Q: What are the two sequences?

A: The target is subunit E of a V/A-type H+-transporting ATPase from Peptoniphilaceae: MILLENKLDIFEKIVFLDKEKECLEKLVEEKSKVQKDLEDKEKELDGVKAEIIERRVNLANRQKYEMISEVNENSRILELQKDEELLSKLIEELYKKVLSFVETDEYLNFVANKFKGAVCDLKQGKYIVGILDEDREKLSKKLIEIAEDKNLELEYEKLPTQYLGGFTISDYNKTYTIDGSFKTMIEESRYDIGKLLHSTLKKAGGEI

The starting design is a 65-residue minibinder: MWKKQFVKLFFEVLFERVEKYENGELSSYDDKDDIKYLMRRYNVETAEELKEILEKLKEEALKKL

The two are predicted to dock like this:
Amino acid sequence: MILLENKLDIFEKIVFLDKEKECLEKLVEEKSKVQKDLEDKEKELDGVKAEIIERRVNLANRQKYEMISEVNENSRILELQKDEELLSKLIEELYKKVLSFVETDEYLNFVANKFKGAVCDLKQGKYIVGILDEDREKLSKKLIEIAEDKNLELEYEKLPTQYLGGFTISDYNKTYTIDGSFKTMIEESRYDIGKLLHSTLKKAGGEI
Amino acid sequence: MWKKQFVKLFFEVLFERVEKYENGELSSYDDKDDIKYLMRRYNVETAEELKEILEKLKEEALKKL
């Protein structure tokens, strides 16, 4: 009688304990699976975060170098513009210097020496010499003396005032002209002086 | 020889501007700024240093002619 009731009670406890153990084992298994899934997701998100950070840093660096490059190019353009403006101002002032220079005795000697060099290779004969009307009284004696040494006969004509000074020499038929005018001197020298100014400013600015 | 005389006159213009700047005789703000620009481009701090550089450049230009 007690043995039968005890057998039922023992059987029920064994079944319950087996079910409780089975449930606890499943719970531990599910907790382990969830923990693994969380760890895998964290690792995945850390990888995504690292990739996003790397892309953002690379983008920022590229934008930085693009901005620096743009500033450097704009600075170079502005410097070239300033250099050209400065050259133009200096050439204008040089015109004023030339106008003052043509009134000096140094000018007369300069022109005479240049004329002597220009006629050095000319054949004897008749030539047409253009000089400013203002220079005619001052230069004629000097130029005639030079021409006599080379057996040249000179005929004078008016040099237009836009030539600023100096001389022209033409053969009598005007088939060629030697231009020793200050207009031509300034035009030929503007390029060379501009080139010199630019190259020197480039050296001073470093490796630009 | 035209180029040598022209180069001499050109540098004379430059020297006169620098001298006027040094003496406080430039009246135009633009003309003062031109000299400051040159000093900045040549990385010099004084008009005397700028004149030394300009003299060197004049000699180099005349030598090429």

All structures and binding effects here come from computation, not experiment.

Q: Where does the binder sit?

A: On a largely helical surface. The binder's first helix meets a hydrophobic stretch including target L90, L94, F110, M185 and I193. Its second lies by target K82, D83, L86 and K89, and its third by L196 and T200.

Q: What does L14Y+L57F do? Binder L14 touches target L90, and L57 touches T200.

A: Predicted binding is weaker. Both rings keep the same partners, so the added bulk seems to buy nothing, and binder D33 loses its salt bridge to target K82.

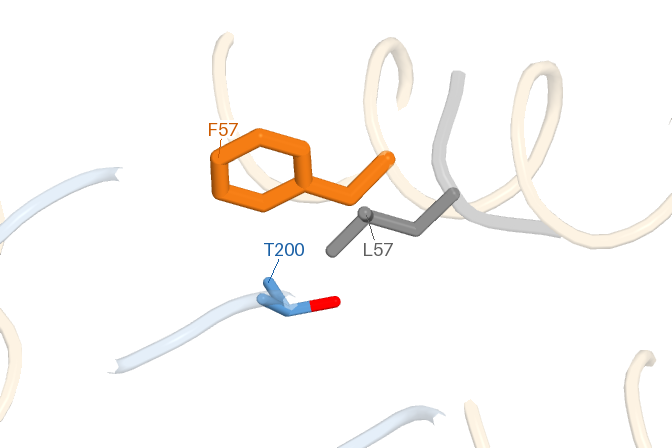
L57F beside target T200, with the old side chain gray, the new one orange and the target blue. Only one of the repeated predictions is pictured each time, with dashes for its possible hydrogen bonds; the description keeps to bonds found in a majority of the models.

Q: And E16Y+R41Y+A61W? Binder E16 pairs with target K97, and A61 touches L196. R41 pairs with D83, rests on L201 and hydrogen-bonds to its backbone.

A: This variant is expected to be a weaker binder. Y16 has no lasting partner, Y41 only rests on L201, and W61 stays at L196. Giving up two salt bridges probably hurts.

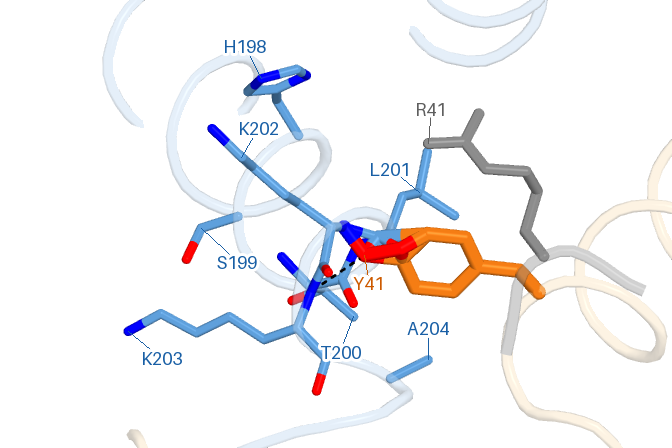
R41Y near target residues H198 through A204.

Q: In F6S+L9N+L14M, binder F6 starts against target M185 and I186, L9 against L94, and L14 against L90. What follows?

A: Weaker predicted binding. M14 retains L90, but S6 and N9 merely graze the target. Small polar side chains likely leave this oily surface poorly covered.

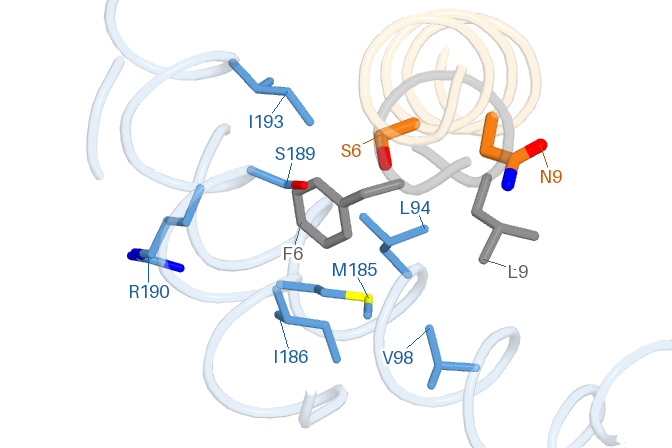
F6S+L9N with target L94, M185, I186 and I193.

Q: What about W2H+Q5K? Binder W2 contacts target F110, K114, G180, F182 and M185, while Q5 contacts F110.

A: Predicted binding is stronger, making this the working design. H2 keeps F110, K114 and M185. K5 lies along F101 and F110 and pairs with E106. Lysine's greasy stem and charged tip plausibly suit that spot, though either mutation could be responsible.

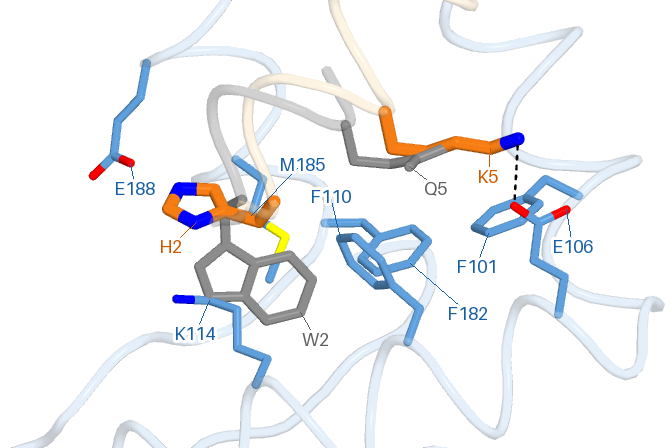
W2H+Q5K with target F101, E106, F110, K114 and M185.

Q: How does R17E+L38F fare? Binder R17 touches target L90 and now pairs with E93, while L38 touches L86.

A: It is expected to be a much weaker binder. F38 still meets L86, but E17 leaves L90 and puts a negative charge beside E93. Repulsion replacing attraction is a likely cause.

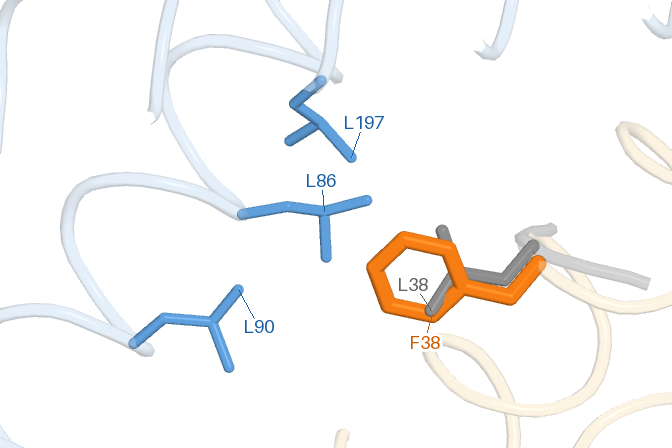
L38F with target L86, L90 and L197.

Q: And D30S+A47P+K56E? Binder D30 brushes target K89, while A47 and K56 have no regular target partner.

A: Predicted binding is essentially unchanged, and the mutations are not kept. S30 hydrogen-bonds to K89, while P47 and E56 stay off the target. These positions appear peripheral.

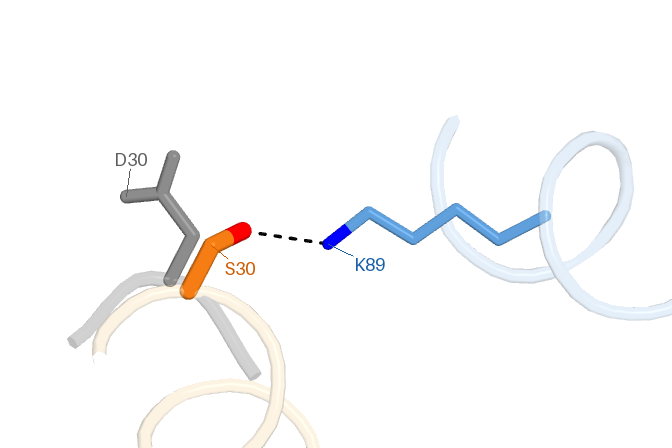
D30S beside target K89.

Q: What happens with F10L+E12Y+A61R? Binder F10 nestles among target L87, L90, I193 and L197, E12 pairs with K97, and A61 touches L196.

A: Predicted binding is far weaker. L10 keeps only L90 and I193, Y12 loses the salt bridge, and R61 brings charge against L196. An underfilled pocket, the lost pairing and the misplaced charge may all contribute.

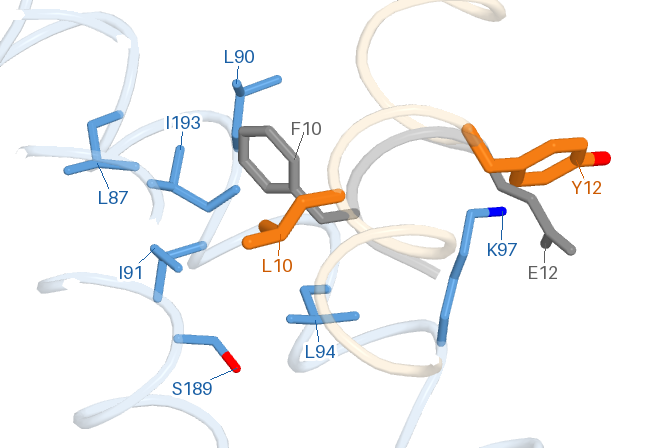
F10L+E12Y with target L87, L90, K97 and I193.

Q: Consider D33N+D34E+L38V. Binder D33 skims target K82, D34 pairs with K82 and K89, and both D34 and L38 touch L86.

A: Expect a much weaker binder. N33 loses contact, E34 keeps L86 and K89 but not K82, and V38 hardly reaches L86. Side-chain length seems to matter here, even when charge is preserved.

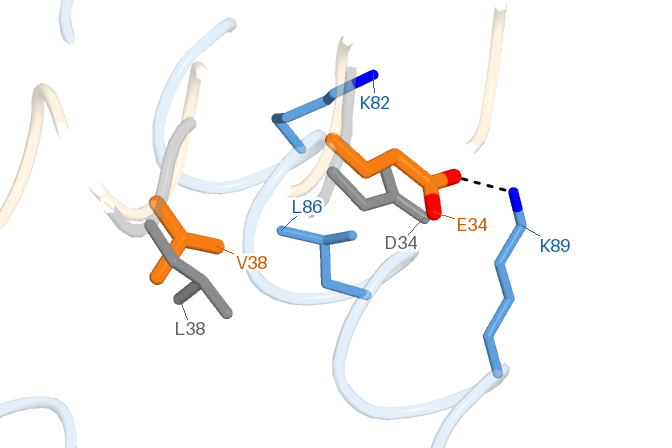
D34E+L38V with target K82, L86 and K89.

Q: K3L+E16I alters two salt bridges, binder K3 to target D192 and binder E16 to K97. With what result?

A: The model predicts weaker binding. L3 leans on S189 and D192, while I16 only brushes K97. Hydrocarbon presumably makes a poor substitute beside these charges.

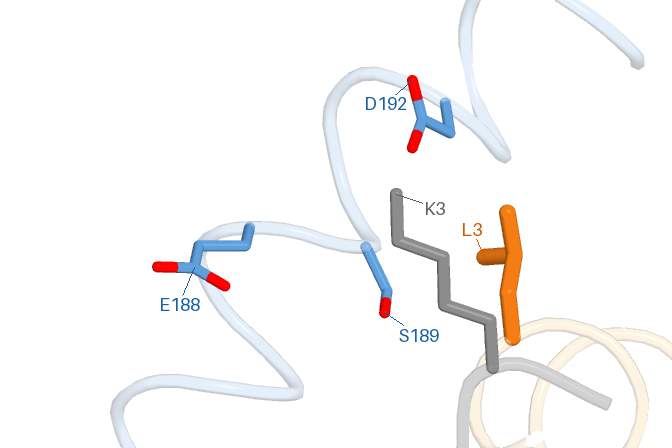
K3L with target E188, S189 and D192.

Q: What of H2I+L65H? Binder H2 meets target F110, K114 and M185, and L65 has no consistent contact.

A: Predicted binding holds about level, so the working design stands. I2 meets the same residues, and H65 stays free. Position 2 apparently needs no ring.

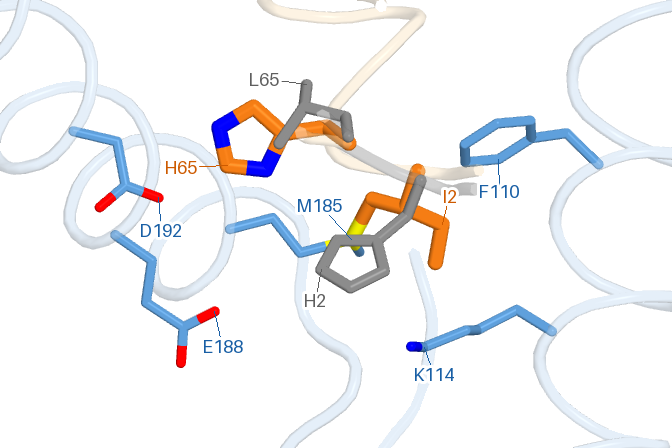
H2I+L65H with target F110, K114, M185, E188 and D192.

Q: And K5R+D30E+D34W? Binder K5 contacts target F101, F110 and E106, D30 brushes K89, and D34 touches L86 while bridging K82 and K89.

A: This is expected to be a far weaker binder. R5 retains only F110, and E30 pairs with K89. W34 spreads over K82, E85, L86 and K89 but cannot form salt bridges, again suggesting that aspartate suits this position.

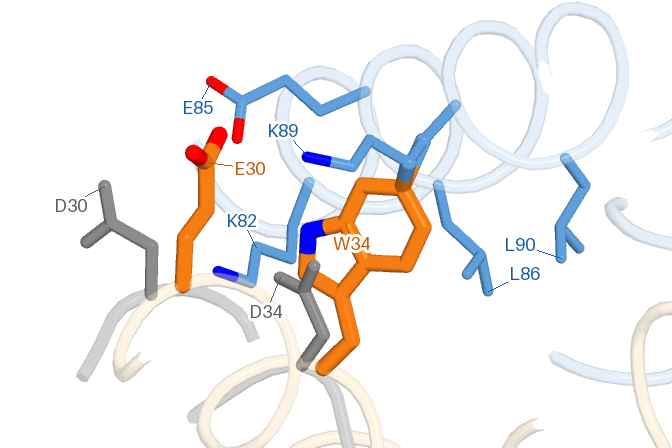
D34W+D30E with target K82, E85, L86 and K89.

Q: How about F6Y+L14M+Y37F? Binder F6 contacts target V98, F182, M185 and I186, and L14 contacts L90. Y37 lies against K82 and D83, hydrogen-bonding to D83 and the E79 backbone.

A: Binding is predicted to be weaker. Y6 trades F182 for S189 and I193, and M14 keeps L90. F37 stays in place without either hydrogen bond. That loss may be costly, as may a hydroxyl in the oily patch around position 6.

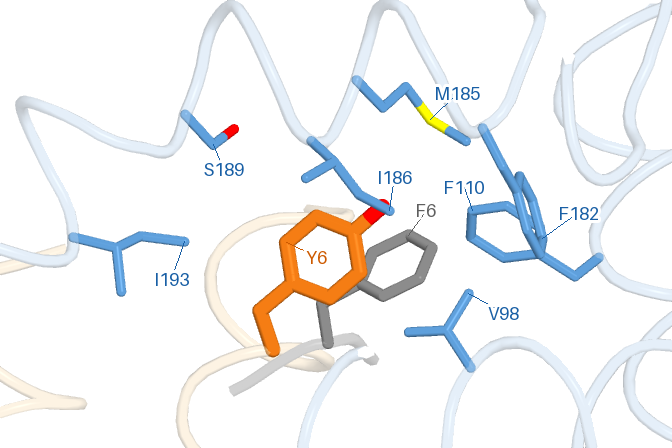
F6Y with target V98, F182, M185, I186, S189 and I193.

Q: What comes of L9M+L57M+A61L? Binder L9 touches target L94, L57 touches T200, and A61 touches L196.

A: The variant is expected to be a stronger binder and becomes the working design. Each position reaches further: M9 adds K97 and V98, M57 adds L197, and L61 adds D192 and I193. Longer nonpolar side chains probably fill the interface better, though their shares cannot be separated.

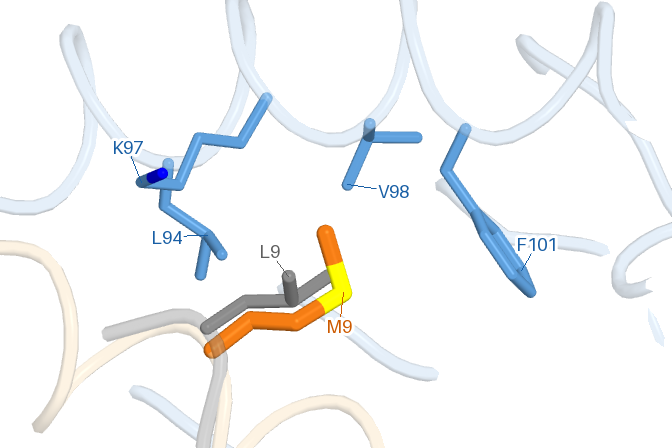
L9M with target L94, K97, V98 and F101.

Q: And L14K+E60V+L61N? Binder L14 rests on target L90, E60 on L196, and L61 on D192, I193 and L196.

A: Predicted binding becomes much weaker. K14 remains at L90, V60 loses touch, and N61 keeps only L196. Polar groups against those target leucines are a plausible cause.

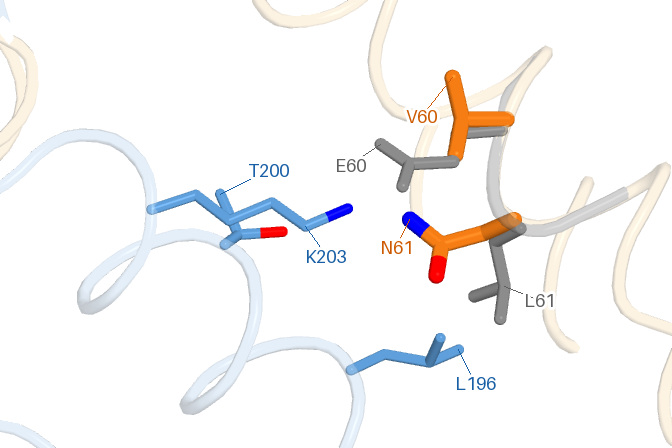
L61N+E60V near target L196, T200 and K203, with the old binder overlaid on the new pose.

Q: What does K5V+L38Y do? Binder K5 lies along target F101 and F110 and pairs with E106, while L38 touches L86.

A: It leaves predicted binding about the same and is not adopted. V5 keeps just F110, while Y38 reaches both L86 and L90. The effects may cancel, or both may be small. Either way, a ring can fit at 38, which adds suspicion to R17E in the earlier pair.

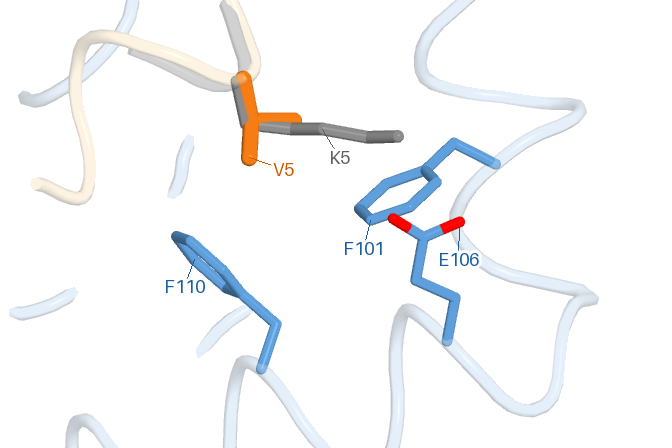
K5V with target F101, E106 and F110.

Q: Take F10L+V13L+L14R. Binder F10 contacts target L87, L90, I91 and I193, V13 contacts E93 and K97, and L14 contacts L90.

A: A much weaker binder is expected. L10 and L13 both pick up L94, but L10 lets go of L87 and I91, and R14 sets a charge by L90. Both F10L variants fare badly, hinting that the pocket needs the ring, although neither isolates it.

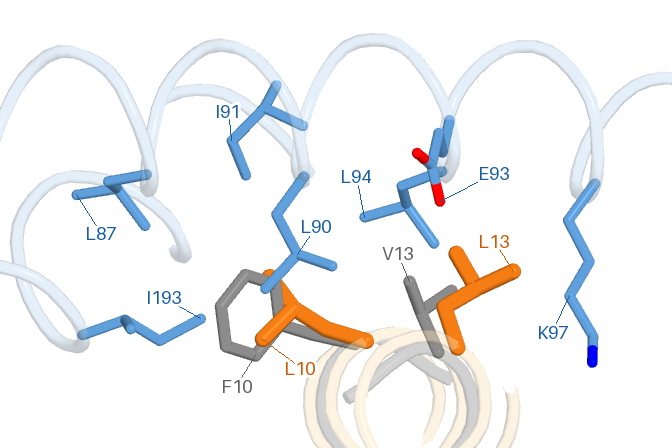
F10L+V13L with target L87, L90, I91, E93, L94 and K97.

Q: And F6I+V13I+I53V? Binder F6 meets target V98, F182, M185 and I186, V13 meets E93 and K97, and I53 has no stable target contact.

A: Here predicted binding is stronger, and the mutations are kept. I6 exchanges V98 for S189, I13 adds L94, and V53 stays away from the target. The isoleucines may fit more snugly, but the contacts alone don't settle the cause.

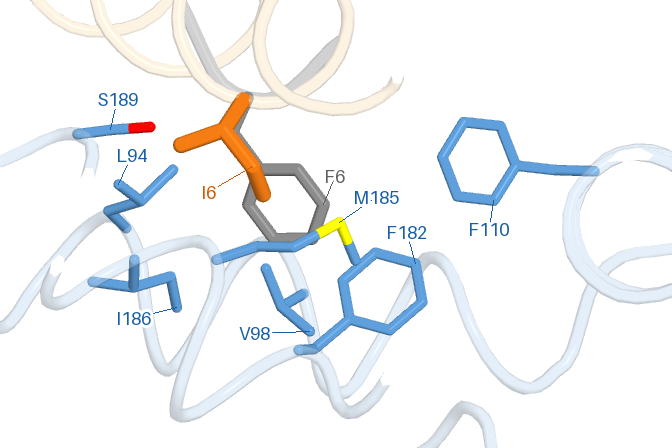
F6I with target V98, F182, M185, I186 and S189.

Q: Which design comes out best?

A: That one, which combines W2H+Q5K, L9M+L57M+A61L and F6I+V13I+I53V. Its predicted binding is much stronger than the starting design's, and its interface is modelled with confidence.

Its sequence is: MHKKKIVKMFFEILFERVEKYENGELSSYDDKDDIKYLMRRYNVETAEELKEVLEKMKEELLKKL

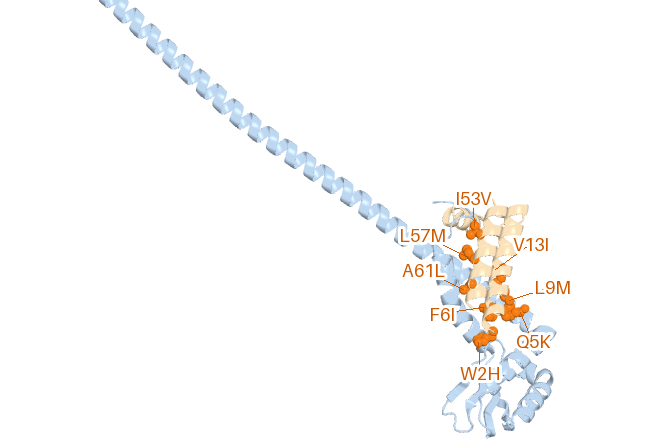
The final complex, with the target pale blue, the binder pale orange and side chains differing from the start as orange spheres.

Q: What does this target want from a binder?

A: The predictions favor a nonpolar core: binder F10 among target L87, L90, I91, L94 and I193, flanked by I6, M9, I13 and L14, with M57 and L61 covering the region around target L196.

Around it, they favor matched polar partners: binder D34 with target K82 and K89, Y37 and R41 with D83, K3 with D192, and an acid near K97. Binder positions 2, 5, 30 and 38 tolerate some substitutions.

They disfavor polar residues at binder positions 6, 9, 14 and 61, a smaller side chain at 10, an acid at 17, and trading salt bridges for bulk. Since the mutations come in groups, each single-position preference remains an inference.